An arginine on one strand of the target stood out at the binding site, where a glutamate, an arginine and a lysine of the starting binder converged on it. The target was an HTH LytTR-type domain-containing protein from Lactobacillales, and the binder was a helical minibinder of 91 residues. All structures and outcomes here came from prediction, and no affinity was measured.

Target sequence: MEITDDVEVKINQIKDTAHSQSVIFNIFKMNATFEKVIDILKQTNSYLLVNSLNSDKQFKIRYSHIFYLDYVDRNVCIYTEKETYWLKSSFASVVRSMPDNFIQVSKSRAVNIFQIKQVESTLNGNLILSLTTKEKIIVSRRYVKKLKNKLEKML

Starting binder sequence: SDEEEFKEESPEDLAIEAERLQRELNRLFKLIEESKGNANRILINFYKKVLEKQAMVKIIYARKKGMSQEVVEEILGTLAAKSAIAESQAN

Backbone model:
């Protein structure tokens, strides 16, 4: 039997808030497209427990709200549109625990590829990422190939 | 290290990184100002570390451009002044 990528999409809008929302995949075989959709859906249901910079409070933040991570002074710094948070953990450990749309772009930085608006090449082999926040992030030469491969799979 | 990585970067890329760090410093300093002299130590330490990183990036940029030692000394002086201002806001 030939495996096909043809997918019927049906939307059943529920009107009773007592029911939980769901997505059901009725597929013959897992493929890269379905994996991307699953990752997106998991991001909406998953959060990271982080520390505030301006109080002793902890917060749950959704992965979809994170733009990038930076490792500074033995802490992982978590950047969202409005706030910066932190975790006392190793950079490798945090990135490994996150969805695979968080890609390392330098020794100490990882970016949420769903937040990339534009990619520019430079003469020295680096990339410049423009995020939806208009911030620019440098992708070091060593990480360019891995990022490009990931972006190709996403598209 | 960060210093080794930045030494490999072009002046143009260093300028981009310095600008990103300035935006982060602006966000962090706003939090420090909002604390009205009661900023927690984690916030102050993070701000100072980002200041140090920006100073390093600016110094590497200045040396790649052949700028004078006076420019480097000005960058270090600004780092010290801003660090002292932030420290004065700590609880």
């Amino acid at each position: 039997m030939e495996i096909t990528d043809d997918v019927e999409v049906k939307i059943n809008q529920i009107k009773d808030t007592a029911h939980s929302q769901s997505v059901i995949f009725n597929i013959f075989k897992m493929n890269a497209t379905f994996e991307k959709v699953i990752d997106i859906l998991k991001q909406t249901n998953s959060y990271l427990l982080v520390n505030s910079l301006n109080s002793d409070k902890q917060f749950k933040i959704r992965y979809s709200h994170i733009f990038y991570l930076d490792y500074v002074d033995r802490n992982v710094c978590i950047y969202t549109e409005k706030e910066t948070y932190w975790l006392k953990s190793s950079f490798a450990s945090v990135v490994r625990s996150m969805p695979d749309n968080f890609i390392q772009v330098s020794k100490s930085r990882a970016v949420n590829i769903f937040q990339i608006k534009q990619v520019e090449s430079t003469l020295n082999g680096n990339l410049i990422l423009s995020l939806t926040t208009k911030e620019k992030i440098i992708v070091s030469r060593r990480y360019v190939k891995k990022l490009k491969n990931k972006l190709e799979k996403m598209l | 290290s960060d210093e080794e990585e930045f030494k490999e970067e072009s002046p143009e890329d260093l300028a981009i990184e310095a600008e990103r760090l300035q935006r982060e410093l602006n966000r962090l300093f706003k939090l420090i100002e909002e604390s009205k002299g009661n900023a927690n130590r984690i916030l102050i330490n993070f701000y100072k570390k980002v200041l140090e990183k920006q100073a390093m990036v600016k110094i590497i940029y200045a040396r790649k451009k052949g700028m004078s030692q006076e420019v480097v000394e000005e960058i270090l002086g600004t780092l010290a002044a801003k660090s002292a201002i932030a420290e004065s806001q700590a609880n």

Each candidate was made by mutating the current lead, initially the starting binder, and was compared with that lead. Residues belong to the binder unless assigned to the target.

The first candidate carried Leu43Glu in helix 3, where the leucine had rested against target Leu53. The predicted verdict was a large loss. The binder could no longer be placed reliably, probably because a carboxylate made a poor partner for that hydrophobic side chain.

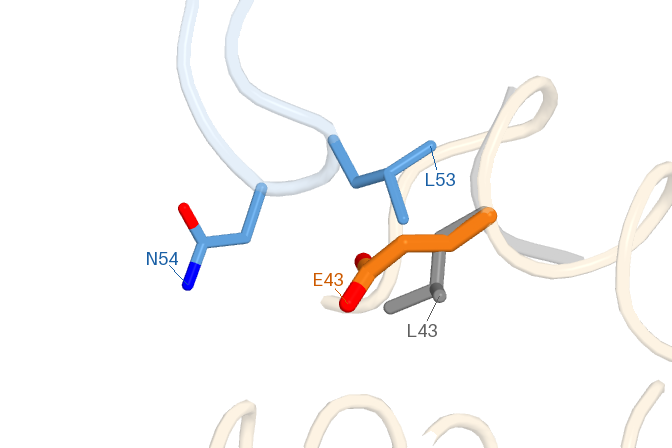
Leu43Glu is shown with the old side chain in gray, the new one in orange, and target Leu53 and Asn54 in blue. Throughout, dashed lines are the polar contacts of just the one model drawn; the text follows the consensus of the predictions, so the two can differ.

Asp13Tyr and Phe46Trp were introduced together. Asp13, in helix 2, had hydrogen-bonded to target Asn124 and Asn126 and touched target Ile138; Phe46, in helix 3, had lain against target Leu53, Val72 and Cys77. Following these mutations, the complex showed essentially unchanged predicted binding. Tyr13 kept only the Ile138 contact, Trp46 added target Asn75, and Glu8, Glu9 and Ser10 gained polar contacts. Gains and losses may have cancelled, and neither mutation was kept.

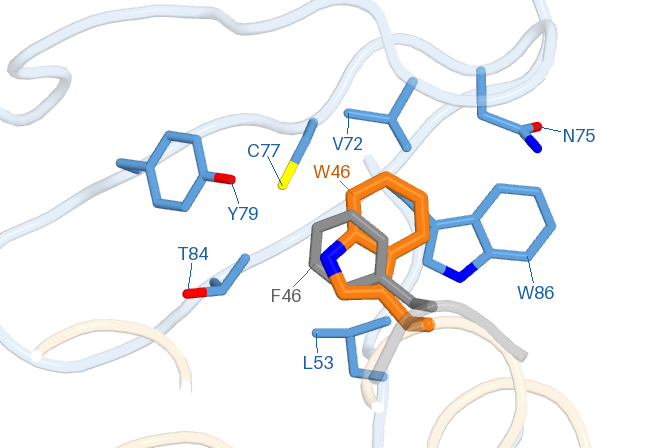
Phe46Trp is shown with target residues including Leu53, Val72, Asn75 and Cys77.

Glu8Gln and Glu17Ser altered a helix 1 glutamate that grazed target Arg141 and a helix 2 glutamate salt-bridged to target Arg109. The variant was expected to bind far less avidly than the current lead, and it yielded no dependable model of the complex. Loss of the Glu17 salt bridge was the likelier cause, although it was not tested alone.

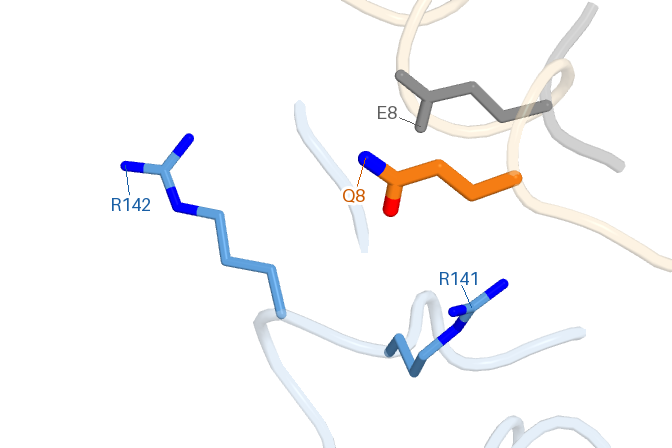
Glu8Gln is shown with target Arg141 and Arg142.

Asp2Asn removed a charge from helix 1, where the aspartate had only brushed target Ser108. In the prediction it seemed binding-neutral, and it was not retained. Asn2 made no consistent contact, suggesting a peripheral position.

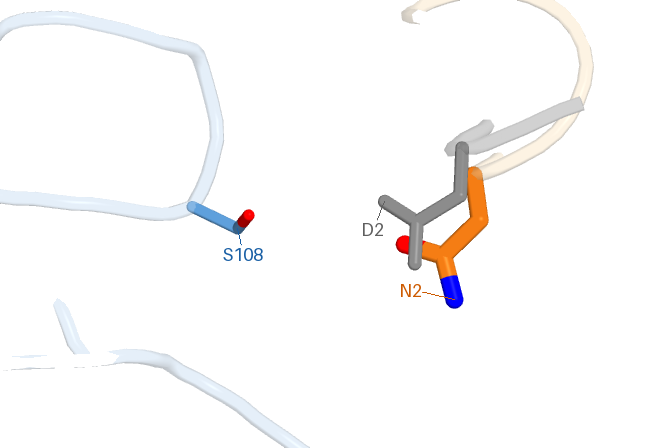
Asp2Asn is shown with target Ser108.

Glu8Tyr placed an aromatic ring where the glutamate had skimmed target Arg141. The computed verdict was neutral, and the current lead stood. Tyr8 found no stable partner, so the glutamate side chain apparently contributed little in this background.

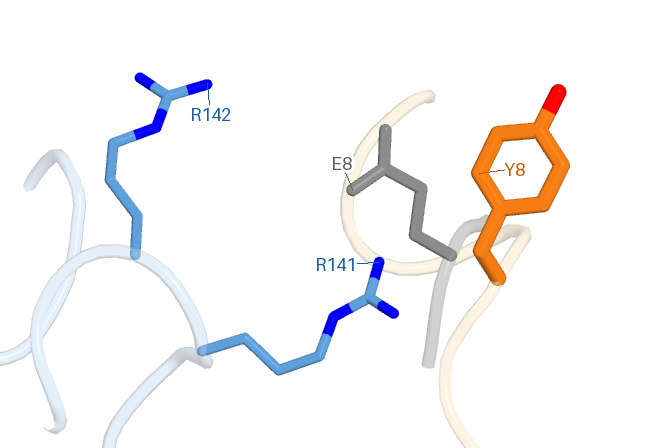
Glu8Tyr is shown with target Arg141 and Arg142.

Asp13Ala shortened the side chain that hydrogen-bonded to target Asn124 and Asn126 and touched target Ile138. Following this mutation, the complex showed improved predicted binding, and the candidate became the current lead. Ala13 retained only the Ile138 contact, while hydrogen bonds appeared from Glu5 to the backbone of target Lys107, from the Glu8 backbone to target Arg141, and from Glu9 to target Ser140. A methyl group plausibly suited the neighboring isoleucine better than a carboxylate, which is costly to strip of water.

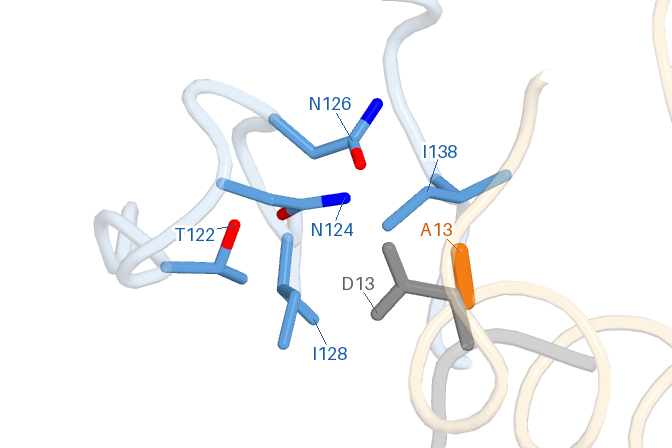
Asp13Ala is shown with target Thr122, Asn124, Asn126, Ile128 and Ile138.

Ser1Trp enlarged the N-terminal residue, which had made marginal contact with target Lys107. The variant was predicted to bind about as well as the current lead and was set aside. Trp1 lay against target Ser106 and Ile138, hydrogen-bonding to the former and, through its backbone, to target Ser108. Asp2 gained a salt bridge to target Lys107, while Ser10 lost its hydrogen bond to target Asn124. The cost of ordering a flexible terminus may have offset the added contacts.

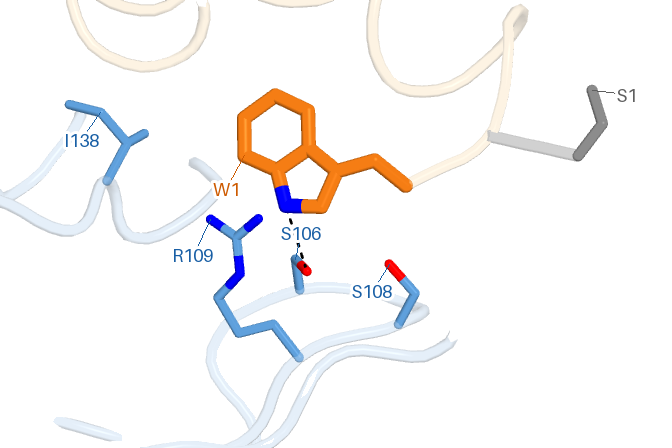
Ser1Trp is shown with target Ser106, Ser108, Arg109 and Ile138, with the old binder superposed on the new pose.

Asn40Pro changed a loop residue ahead of helix 3 that had lightly touched target Leu53, Ser55 and Asp56. It seemed to help modelled binding and was carried forward. Pro40 settled against target Asn54, and its ring may also have stiffened the loop in a suitable conformation.

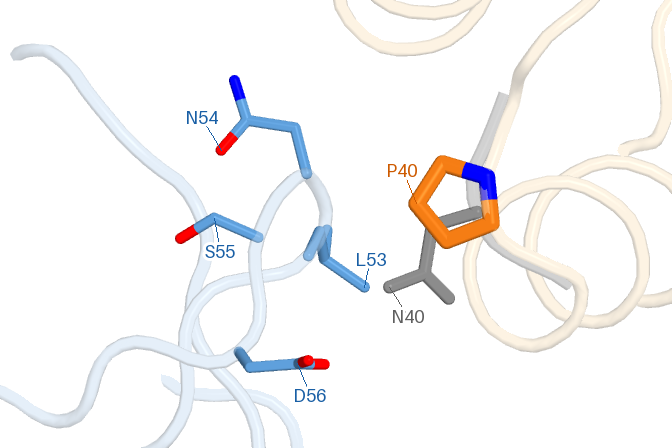
Asn40Pro is shown with target Leu53, Asn54, Ser55 and Asp56.

Glu12Ile replaced a helix 2 glutamate at the fringe of target Thr122 and Ile128. The predicted verdict was neutral, and the mutation was dropped. Ile12 only grazed target Asn124, presumably burying too little surface to matter.

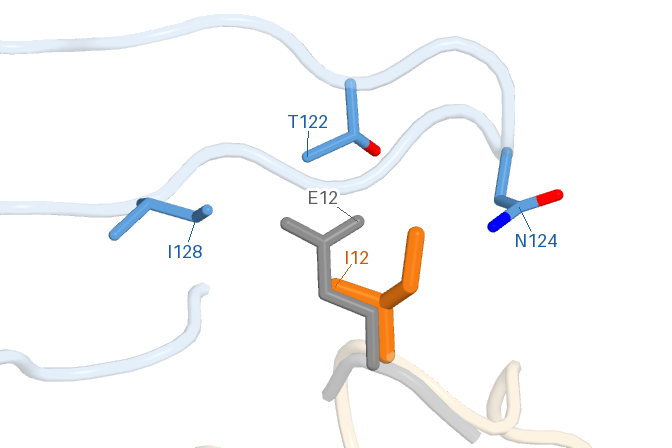
Glu12Ile is shown with target Thr122, Asn124 and Ile128.

Glu8Val and Glu9Lys altered adjacent residues: Glu8 had hydrogen-bonded through its backbone to target Arg141, and Glu9, in the following loop, to target Asn126 and Ser140. Following these mutations, the complex showed impaired predicted binding. Val8 scarcely reached target Asn124, while Lys9 kept the Ser140 bond and touched target Ile138. The two lost hydrogen bonds, or reduced negative charge near target Arg141 and Arg142, could have been responsible, but the mutations' effects were not separated.

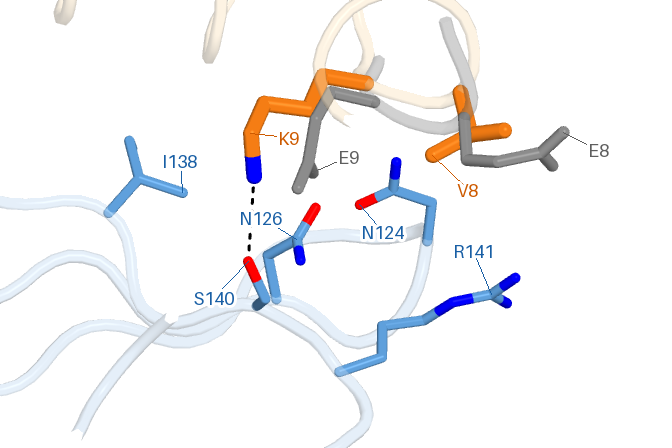
Glu8Val and Glu9Lys are shown with target Asn124, Asn126, Ile138, Ser140 and Arg141.

Ile42Tyr changed the helix 3 residue that leaned on target Trp86. It seemed to hurt computed binding. Tyr42 instead contacted target Leu53 and hydrogen-bonded to the backbone of target Ser55, while Pro40 lost its packing against target Asn54, as did Arg20 against target Arg109. The larger ring probably could not fit where the isoleucine had.

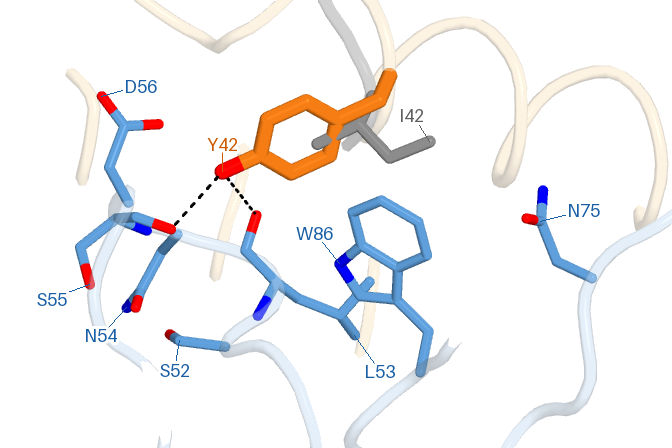
Ile42Tyr is shown with target residues including Leu53, Asn54, Ser55 and Trp86.

Ser10Tyr was paired with Phe46Trp. In the current lead, loop residue Ser10 touched and hydrogen-bonded to target Asn124, and Phe46 contacted target Leu53 and Cys77. The variant was expected to bind less avidly than that lead. Tyr10 kept the contact but lost the hydrogen bond, while Trp46 added target Val72 and Asn75. The missing bond or excess bulk may have been at fault; neither candidate containing Trp46 had improved on its lead.

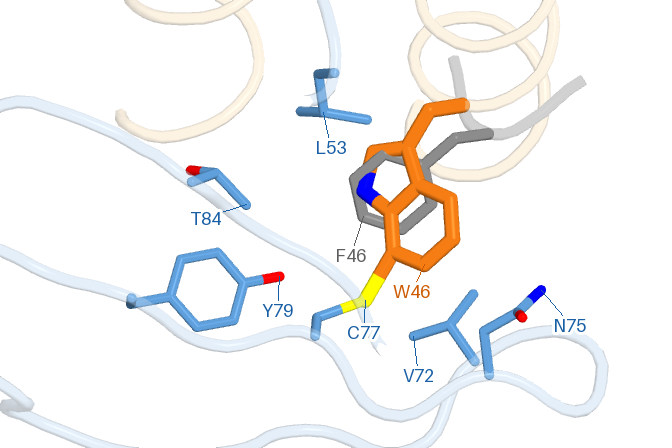
Phe46Trp is shown with target Leu53, Val72, Asn75, Cys77, Tyr79 and Thr84.

Arg20Leu replaced a helix 2 arginine that hydrogen-bonded to target Tyr68, formed a salt bridge with target Asp70, and lay against target Glu135, Ile137 and the like-charged Arg109. The predicted verdict was a large gain, and the candidate became the current lead. Leu20 kept the contacts with target Glu135 and Ile137, Glu24 took over hydrogen bonding to target Tyr68, and Glu5 reached target Ser106. Relief of repulsion from target Arg109, together with nonpolar packing, probably outweighed the lost salt bridge.

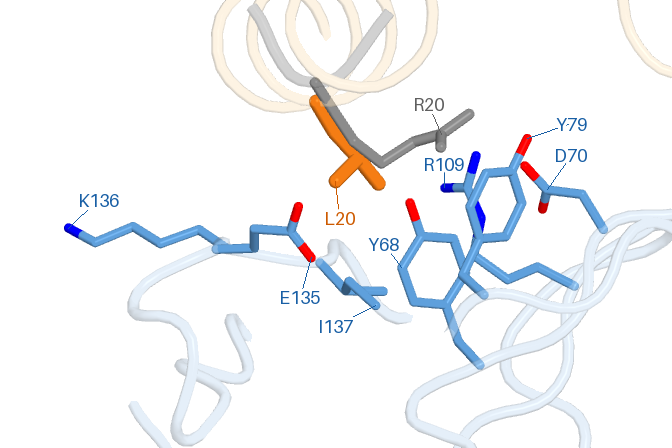
Arg20Leu is shown with target residues including Tyr68, Asp70, Arg109, Glu135 and Ile137.

Arg23Leu and Leu43Lys altered residues that had rested on target Glu135 and Leu53 from helices 2 and 3, respectively. Following these mutations, the complex showed severely impaired predicted binding, and its geometry became uncertain. The resemblance to Leu43Glu suggested that position 43 tolerated neither charge, although Arg23Leu may have contributed.

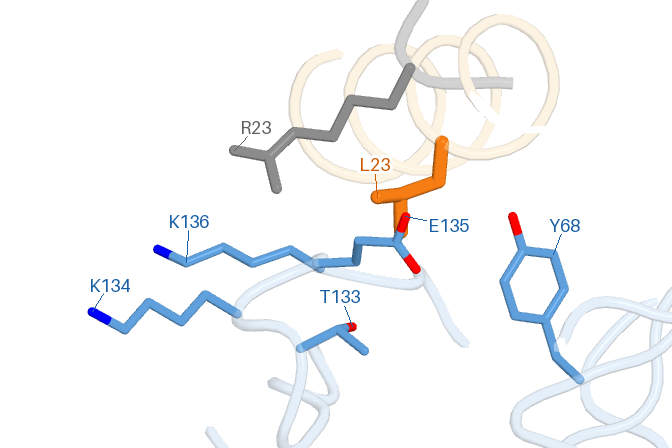
Arg23Leu is shown with target Tyr68, Thr133, Lys134, Glu135 and Lys136, with the variant superposed on the earlier design's pose.

Glu24Ile was combined with Phe46Ile. Glu24, in helix 2, had touched target Tyr68 and Tyr79, hydrogen-bonding to the former close to the like-charged target Asp70; Phe46 had contacted target Leu53, Asn75, Cys77 and Trp86. The variant was predicted to bind more avidly than the current lead and replaced it. Ile24 lay against both tyrosines, whereas Ile46 kept only target Cys77. Leu20 now touched target Arg109, Val50 met target Val72, and Arg27 hydrogen-bonded to the backbone of target Glu81, though Glu5 left target Ser106. Reduced repulsion or closer seating around a smaller side chain may have helped, but neither mutation was tested alone.

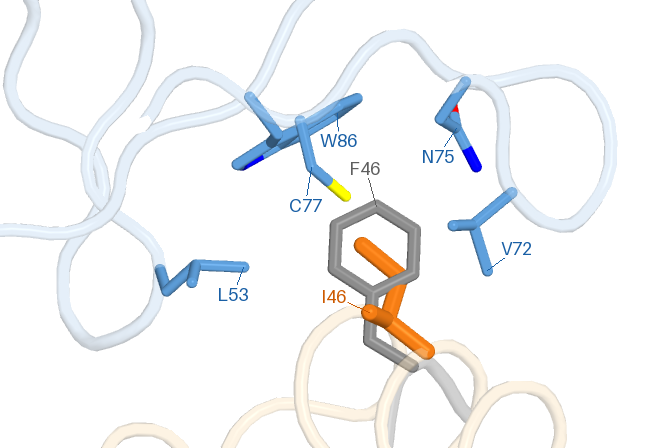
Phe46Ile is shown with target Leu53, Val72, Asn75, Cys77 and Trp86.

Arg23Lys preserved the charge of a residue that by then lay against target Glu135, formed a salt bridge with it, and hydrogen-bonded to the backbone of target Thr133. It seemed binding-neutral in the model and was not adopted. Lys23 only brushed target Lys134 and Glu135, while Glu5 gained packing against target Ser106, Lys107 and Ser140, which may have compensated.

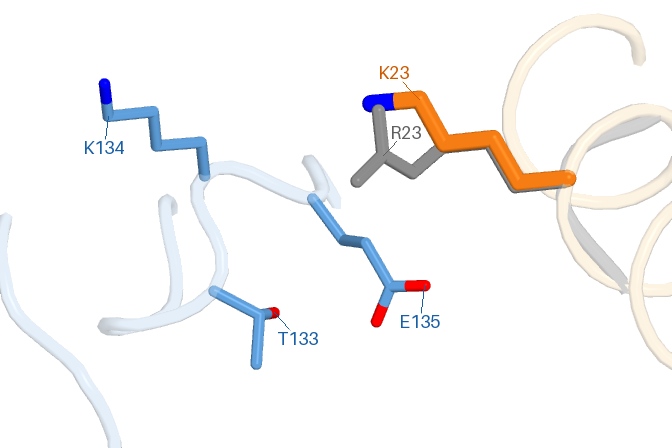
Arg23Lys is shown with target Thr133, Lys134 and Glu135.

The best design overall carried Asp13Ala, Arg20Leu, Glu24Ile, Asn40Pro and Phe46Ile. It was predicted to bind far better than the starting binder, with a confidently modelled interface.

Final binder sequence: SDEEEFKEESPEALAIEAELLQRILNRLFKLIEESKGNAPRILINIYKKVLEKQAMVKIIYARKKGMSQEVVEEILGTLAAKSAIAESQAN

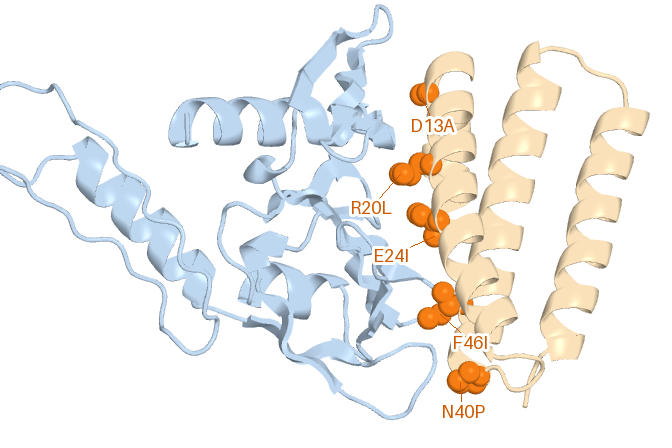
The whole final complex is shown with the target in pale blue, the binder in pale orange, and side chains differing from the start as orange spheres.

Taken together, the predictions favored small or aliphatic side chains along helix 2: Ala13 and Ile16 against target Ile138, Leu20 against target Ile137, and Ile24 against target Tyr68 and Tyr79. Around helix 3 they favored Pro40 beside target Asn54, Ile42 on target Trp86 and, especially, Leu43 on target Leu53. Ile46 on target Cys77 was supported only jointly with Ile24. Complementary polar residues surrounded this core, with Glu17 facing target Arg109, Arg23 and Arg27 facing target Glu135, Glu8 and Glu9 facing target Arg141 and Arg142, and Ser10 bonding to target Asn124, although their individual contributions were less certain.

The predictions disfavored charge at position 43, tyrosine at 42 and arginine at 20. Paired mutations also cautioned against removing Glu17, reversing the charge of Glu9 or enlarging Ser10. Additional contacts alone were not enough; the favored designs combined compact nonpolar packing with charges placed opposite their complements.